Interface mutations in a nanobody designed against a DUF559 domain-containing protein

Target, a bacterial DUF559 domain-containing protein: MSLSQSKKLRFIAKELCRELRKNSTHSERILWEIVRNRKLNGFKINRQFPIFYDLNGVENFFIADFYCHQKKLVIEIDGGYHQRQIDYDKIRTEIINSLGIKVIRFKNEEIENNLKDVLNKIKNELQYT

Starting nanobody, numbered sequentially along the chain: QWQLVESGGGLVQAGGSLRLSCTASGFTGRIVLMGWYRQTAGNEREWVAFIAAGGNLIYADSVKGRFTISRDNAKNTVYLQMNSLKPEDTAVYYCATDTINDLKFPILREYWGQGTPVTVSS

The two are predicted to dock like this:
């Protein structure tokens, strides 16, 4: 990919992430208030974070709901919806895993109704090295 | 259903100016990015300028200082003011947009207009 094309790609990713932060879901806002400003055991966790990858010489990106770079951990919030979304999430996870990044997933209901269990699982993953 | 309608192309002398516009309608998702590509015969489309709903923008190096992109969010319309035109600016100019449909796909499908030809004669 040329330098000019990579420059445009990074602008696009940045602006899409900015818009996603502005239009956060309820579950995303719940988790963000807990993890922002290193409040979860001192780890820096970003929200709506672009992860870049190369596929056959073409650079692309995903936008992670939450990402801790120190631990290479992606936390995804799934809406629990139609079949096409489920298949995409599997492919997405496989690509992210190929980058040495672990993905854990929670449903909106788990965050809204079982937050203590969600946080315990996240803390356990952050302790693993 | 969705449409991107470009206008403003034409024939102009080198050193002249043109103003392109593009109006988006019929999209179901939120339009985040609007911008322009151009394509010369026998070449791949190349990006020219993009502007986000919040006003942030980017230009290709070849047009920086000569072209100005702007948008009217209320009208879902993007404009490209092209000044100091050169023969190498001759191309078909395509309006393009991205939407977010809350699926956070790694590749958002860009939507394209039919294009508006611009010819800059020496």
């Amino acid at each position: 990919m040329s330098l000019s094309q990579s420059k445009k790609l990074r602008f696009i990713a940045k602006e899409l992430c900015r818009e996603l932060r502005k239009n956060s879901t309820h579950s995303e806002r719940i988790l963000w208030e807990i993890v922002r400003n290193r409040k979860l055991n001192g780890f820096k966790i970003n929200r709506q974070f672009p992860i870049f990858y190369d596929l056959n010489g073409v650079e692309n990106f995903f936008i992670a709901d939450f990402y801790c770079h120190q631990k290479k951990l992606v936390i995804e919030i799934d809406g629990g919806y139609h079949q096409r979304q489920i298949d995409y999430d599997k492919i997405r996870t496989e690509i992210i895993n190929s980058l040495g990044i672990k993905v854990i997933r929670f449903k909106n209901e788990e965050i809204e109704n079982n937050l203590k269990d969600v946080l315990n699982k996240i803390k356990n993953e952050l302790q693993y090295t | 259903q969705w449409q991107l309608v470009e206008s403003g192309g034409g024939l102009v002398q080198a050193g002249g100016s043109l103003r392109l516009s593009c109006t988006a309608s019929g999209f179901t998702g939120r339009i985040v990015l609007m911008g322009w590509y151009r394509q010369t015969a026998g070449n791949e489309r190349e990006w020219v300028a993009f502007i986000a709903a919040g006003g942030n923008l980017i230009y290709a190096d070849s047009v920086k200082g000569r072209f100005t992109i702007s948008r009217d969010n209320a009208k879902n319309t993007v404009y490209l003011q092209m000044n100091s035109l050169k023969p190498e600016d001759t191309a078909v100019y395509y309006c393009a947009t991205d939407t977010i449909n809350d699926l956070k796909f790694p590749i958002l499908r860009e939507y394209w207009g039919q294009g508006t030809p611009v010819t800059v004669s020496s």

All structures and effects on binding were computed from a model's assessment of the interface, and none was measured.

Pro106Ile, in CDR3 of the nanobody, was predicted to leave the stability of the complex essentially unchanged. The proline only grazed a largely aromatic patch of the target, whereas isoleucine packed against target Phe61 and Ile63. Elsewhere, nanobody Asp61 lost its salt bridge to target Lys7. The starting design remained the running best.

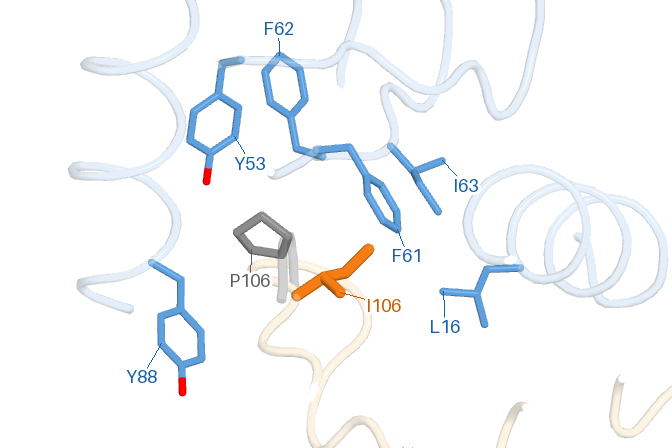
Pro106Ile near target Phe61 and Ile63, with the old side chain in gray, the new one in orange and target residues in blue. The close-ups each come from a single predicted structure, whose polar contacts are dashed; the discussion ignores those that don't recur across predictions.

Gly54Tyr + Leu108Asp was predicted to destabilize the complex and was dropped. The CDR2 tyrosine added a hydrogen bond to target Glu19 and packing against Glu19 and Lys22, but the CDR3 aspartate gave up the leucine's contact with target Leu16. Placing a charge beside a hydrophobic surface may have outweighed the gains, although the mutations were not tested separately.

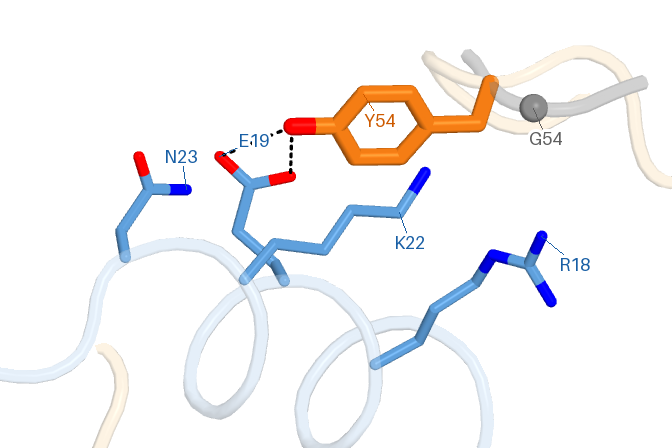
Gly54Tyr with target Arg18, Glu19, Lys22 and Asn23.

Asn56Asp, in CDR2, was predicted to stabilize the complex and became the running best. Asparagine had hydrogen-bonded to target Glu15. Aspartate kept the packing against target Phe11 and formed a salt bridge with target Arg18, which plausibly compensated for bringing a negative charge close to Glu15.

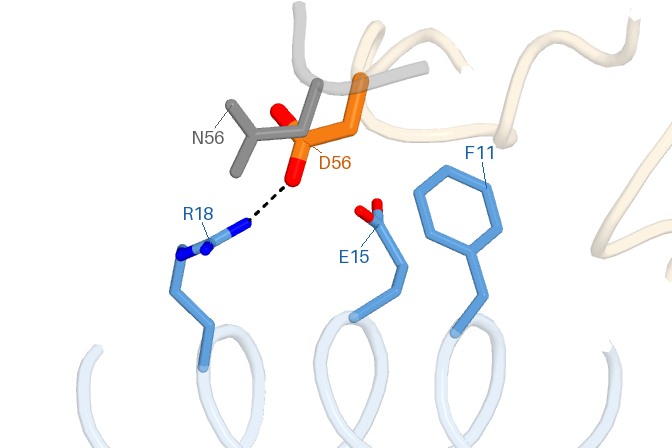
Asn56Asp with target Phe11, Glu15 and Arg18.

Asp56Tyr destabilized the modelled complex, so aspartate was retained. The ring lay against target Phe11, Glu15 and Arg18, but this broader packing apparently did not replace the charge pairing with Arg18.

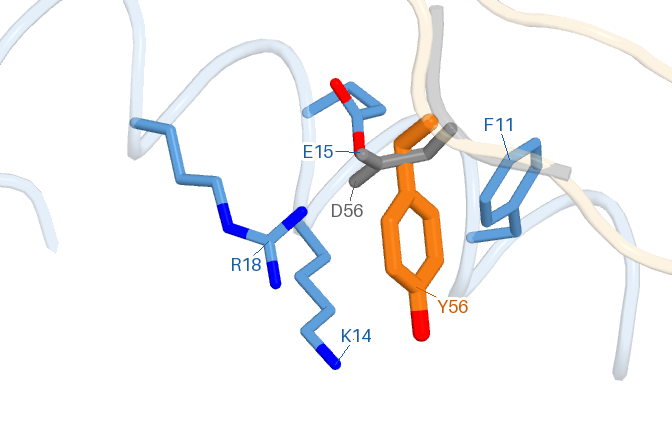
Asp56Tyr beside target Phe11, Lys14, Glu15 and Arg18.

Phe105Trp, in CDR3, gave a predicted stabilization and was carried forward. Both rings contacted target Tyr53, Phe62 and Ile95, but tryptophan reached target Arg92 and Ile96 in place of Ile91. The larger indole probably fitted this mostly hydrophobic surface between strand and helix more fully. Next door, nanobody Lys104 exchanged a hydrogen bond with target Arg92 for one with the backbone of target Ile63.

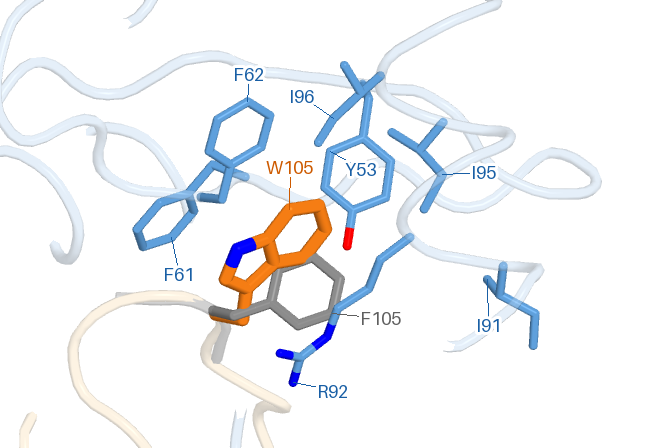
Phe105Trp among target Tyr53, Phe62, Arg92, Ile95 and Ile96.

Phe50Trp + Leu108Ile was predicted to stabilize the complex further, and both mutations joined the running best. In CDR2, phenylalanine had touched target Leu3, whereas tryptophan lay along the target helix at Lys7, Lys8 and Phe11. In CDR3, isoleucine kept the leucine's contact with target Ile12 but not with Leu9. Nanobody Pro106 also gained a backbone hydrogen bond to target Asn60. Neither mutation could be credited alone.

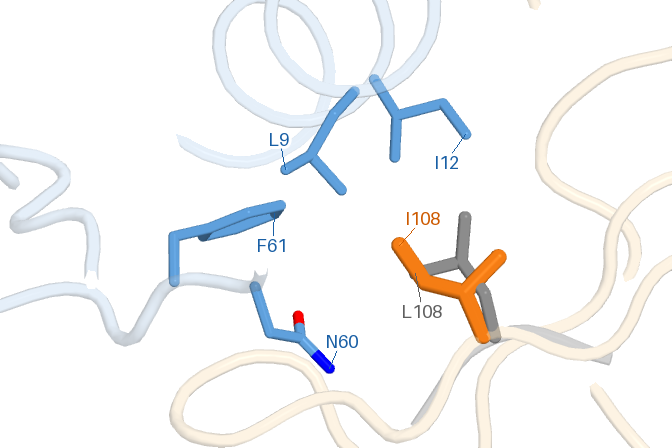
Leu108Ile with target Leu9, Ile12, Asn60 and Phe61.

Pro106Gln was predicted to destabilize the complex strongly and was rejected. Glutamine still touched target Phe61 but lost the proline's packing against target Leu16 and its backbone hydrogen bond to Asn60. Nanobody Lys104 also lost hydrogen bonds to target Gln48 and Ile63. Since isoleucine had been tolerated in the starting design, polarity seemed a likelier cause than loss of the proline ring itself.

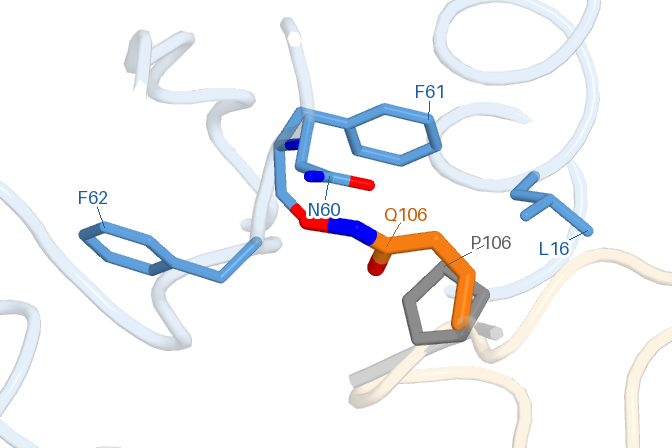
Pro106Gln beside target Leu16, Asn60, Phe61 and Phe62.

For Asp98Lys, in CDR3, the prediction was a large destabilization, and the running best stood. Aspartate had packed against target Lys8 and Ile12 and formed a salt bridge with Lys8. The new lysine hardly reached either, and nanobody Leu33, Trp47 and Trp50 lost contacts along the same helix. Repulsion from target Lys8 was a plausible cause.

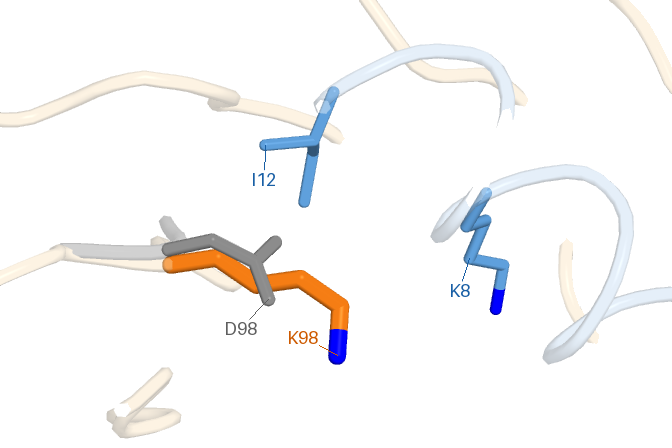
Asp98Lys with target Lys8 and Ile12.

Trp50Phe + Asp56Asn, which restored two starting residues, made little difference to predicted stability and was not adopted. Phenylalanine kept only the contact with target Lys8, and asparagine traded the salt bridge to target Arg18 for a hydrogen bond to Glu15. New hydrogen bonds from nanobody framework residues Tyr37 and Trp47, to target Lys8 and Ser4 respectively, may have compensated. Nanobody Trp50 and Asp56 thus appeared dispensable in this background.

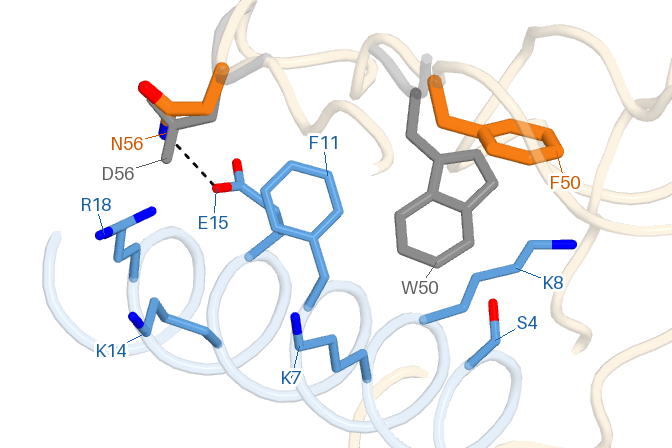
Trp50Phe + Asp56Asn along target Lys7, Lys8, Phe11, Glu15 and Arg18.

Ile58Glu, in CDR2, was computed to be neutral, and isoleucine stayed. Packing against target Phe11 gave way to a salt bridge with target Lys7, suggesting a roughly even exchange of hydrophobic contact for charge pairing.

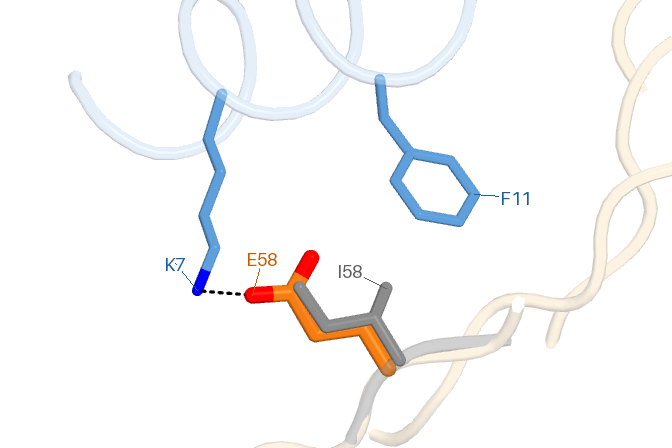
Ile58Glu with target Lys7 and Phe11.

Trp50Arg neither stabilized nor destabilized the modelled complex appreciably and was not kept. Arginine retained packing against target Lys8 but not Lys7 or Phe11. The contacts did not explain why a positive charge was tolerated here, but the position evidently did not require an aromatic ring.

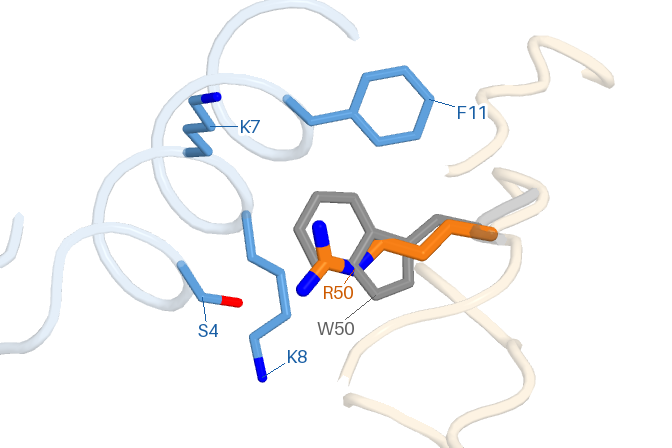
Trp50Arg near target Ser4, Lys7, Lys8 and Phe11.

Ala52Met + Trp105Glu was predicted to destabilize the complex and was discarded. Methionine in CDR2 added target Ile12 to the alanine's contacts with Phe11 and Glu15. Glutamate formed a salt bridge with target Arg92 but surrendered the tryptophan's packing against Tyr53, Phe62, Ile95 and Ile96. Loss of that hydrophobic cover was the likelier cause, though a contribution from methionine could not be excluded.

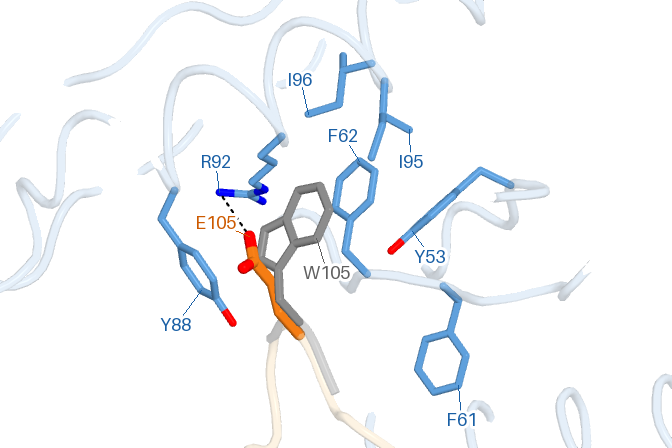
Trp105Glu among target Tyr53, Phe62, Arg92, Ile95 and Ile96.

With Leu57Tyr, in CDR2, predicted stability was about the same, and leucine was retained. Both side chains only brushed target Phe11, consistent with a position at the margin of the interface.

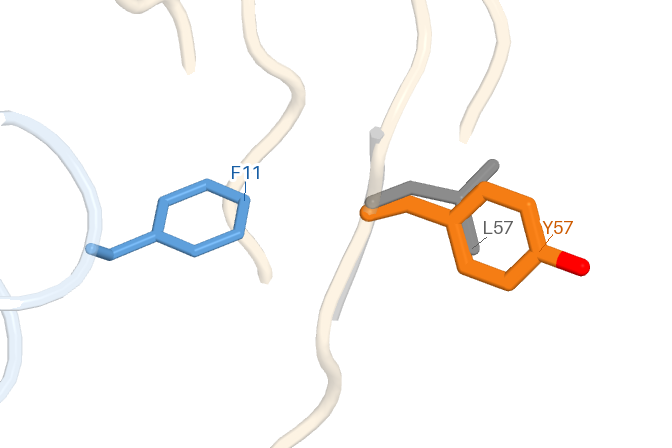
Leu57Tyr beside target Phe11.

Trp50Phe + Trp105Phe produced a predicted destabilization, so both tryptophans remained. Nanobody Phe50 lacked the contacts with target Lys7 and Phe11, while Phe105 engaged target Tyr88 and Ile91 instead of Arg92 and Ile96. Position 105 was probably responsible, because Phe105Trp had been favorable alone and position 50 had tolerated other residues.

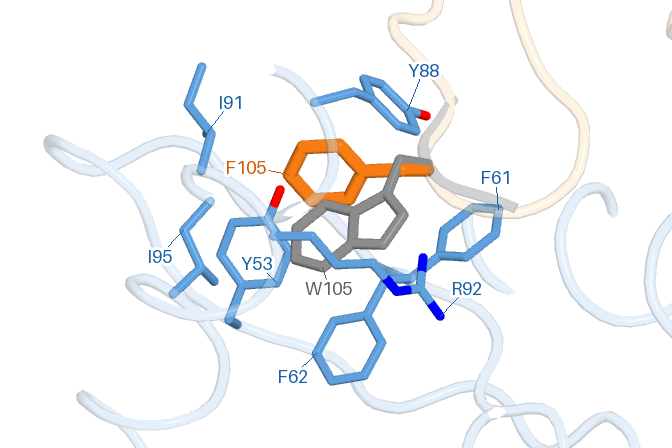
Trp105Phe with target Tyr53, Phe62, Tyr88, Ile91, Arg92 and Ile95.

Asp98Glu had no clear effect on computed stability and was not carried forward. The longer acid preserved both the salt bridge to target Lys8 and the packing against Lys8 and Ile12, so the site appeared to accommodate an extra methylene group.

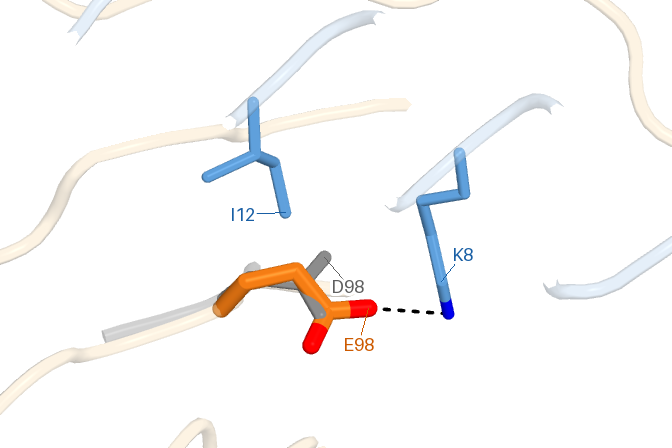
Asp98Glu near target Lys8 and Ile12.

Arg30Gly + Glu110Gly was predicted to destabilize the complex severely and was rejected. It removed the salt bridges from CDR1 Arg30 to target Glu19 and from CDR3 Glu110 to target Lys8, and the nanobody settled into a different pose. These pairs, toward opposite ends of one target helix, may have held the binder in register. Glycine could also have loosened the loops, and the share of each mutation was unresolved.

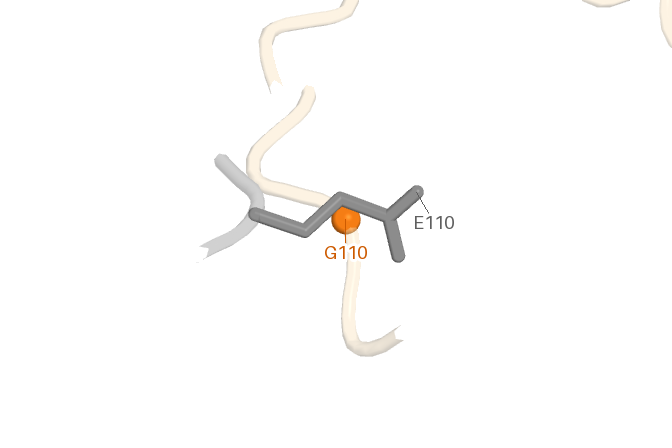
Glu110Gly, with the old nanobody superimposed on the new pose and no target residue close enough to be drawn.

Ile100Leu, in CDR3, left the modelled complex about as stable as the running best, which was retained. Either isomer packed against target Leu16. Nanobody Pro106 lost its contacts with target Leu16 and Asn60 at no evident cost, so those losses alone were unlikely to explain the earlier Pro106Gln result.

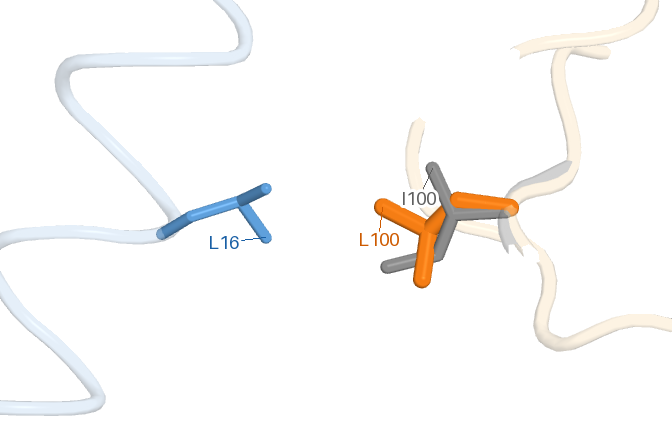
Ile100Leu beside target Leu16.

Asp98Tyr was predicted to be roughly neutral, and aspartate was kept. Tyrosine packed against target Lys8 without the salt bridge or the contact with Ile12. An acid was therefore not essential, and the penalty for Asp98Lys more probably reflected the added positive charge than the missing ion pair.

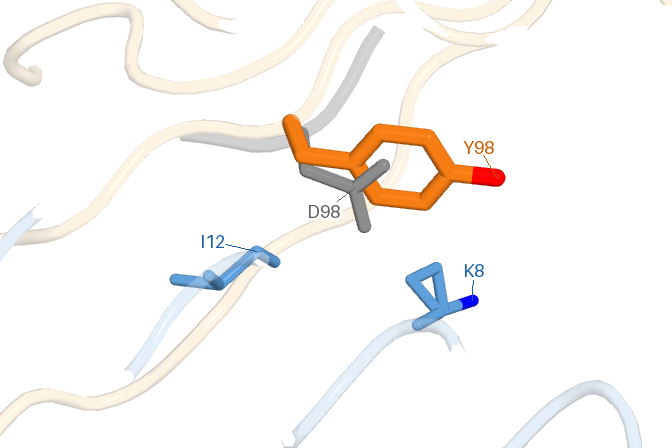
Asp98Tyr with target Lys8 and Ile12.

The best design overall carried Phe50Trp + Asn56Asp + Phe105Trp + Leu108Ile. It was predicted to form a far more stable complex than the starting nanobody, and its interface was modelled with confidence.

Final nanobody: QWQLVESGGGLVQAGGSLRLSCTASGFTGRIVLMGWYRQTAGNEREWVAWIAAGGDLIYADSVKGRFTISRDNAKNTVYLQMNSLKPEDTAVYYCATDTINDLKWPIIREYWGQGTPVTVSS

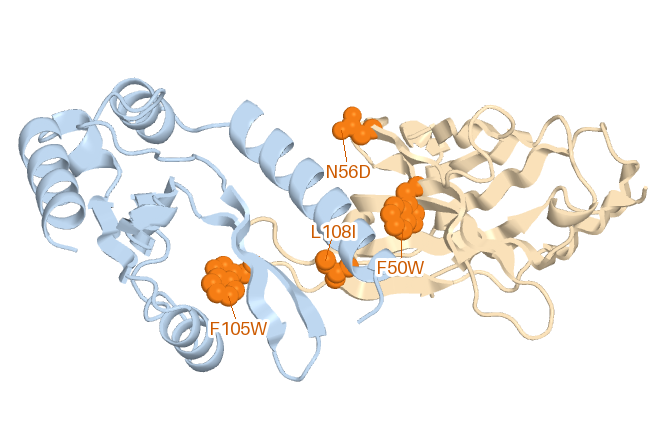
The whole final complex, with the target in pale blue, the nanobody in pale orange and the side chains that differ from the start as orange spheres.

Taken together, the predictions favored a binder that covered the target's hydrophobic surfaces and complemented the charges around them. The clearest preference was for tryptophan at nanobody position 105, against target Tyr53, Phe62, Ile95 and Ile96. It was flanked by a nonpolar residue at 106 and by Lys104, which bonded to target Gln48, Ile63 and Asp65 but was never varied. Nonpolar side chains at nanobody positions 32, 33, 100 and 108 covered the helical stripe of target Phe11, Ile12 and Leu16. Around that stripe, the predictions favored keeping nanobody Arg30 and Glu110 opposite target Glu19 and Lys8 and, less consistently, aspartate at 56 opposite target Arg18.

Nanobody positions 50, 57 and 58 were permissive, and 98 accepted either acid or tyrosine. The changes to avoid, by prediction, were lysine at 98, glutamine at 106 and tyrosine at 56, along with, on the evidence of paired mutations only, acids at 105 or 108 and the joint removal of the salt bridges at 30 and 110.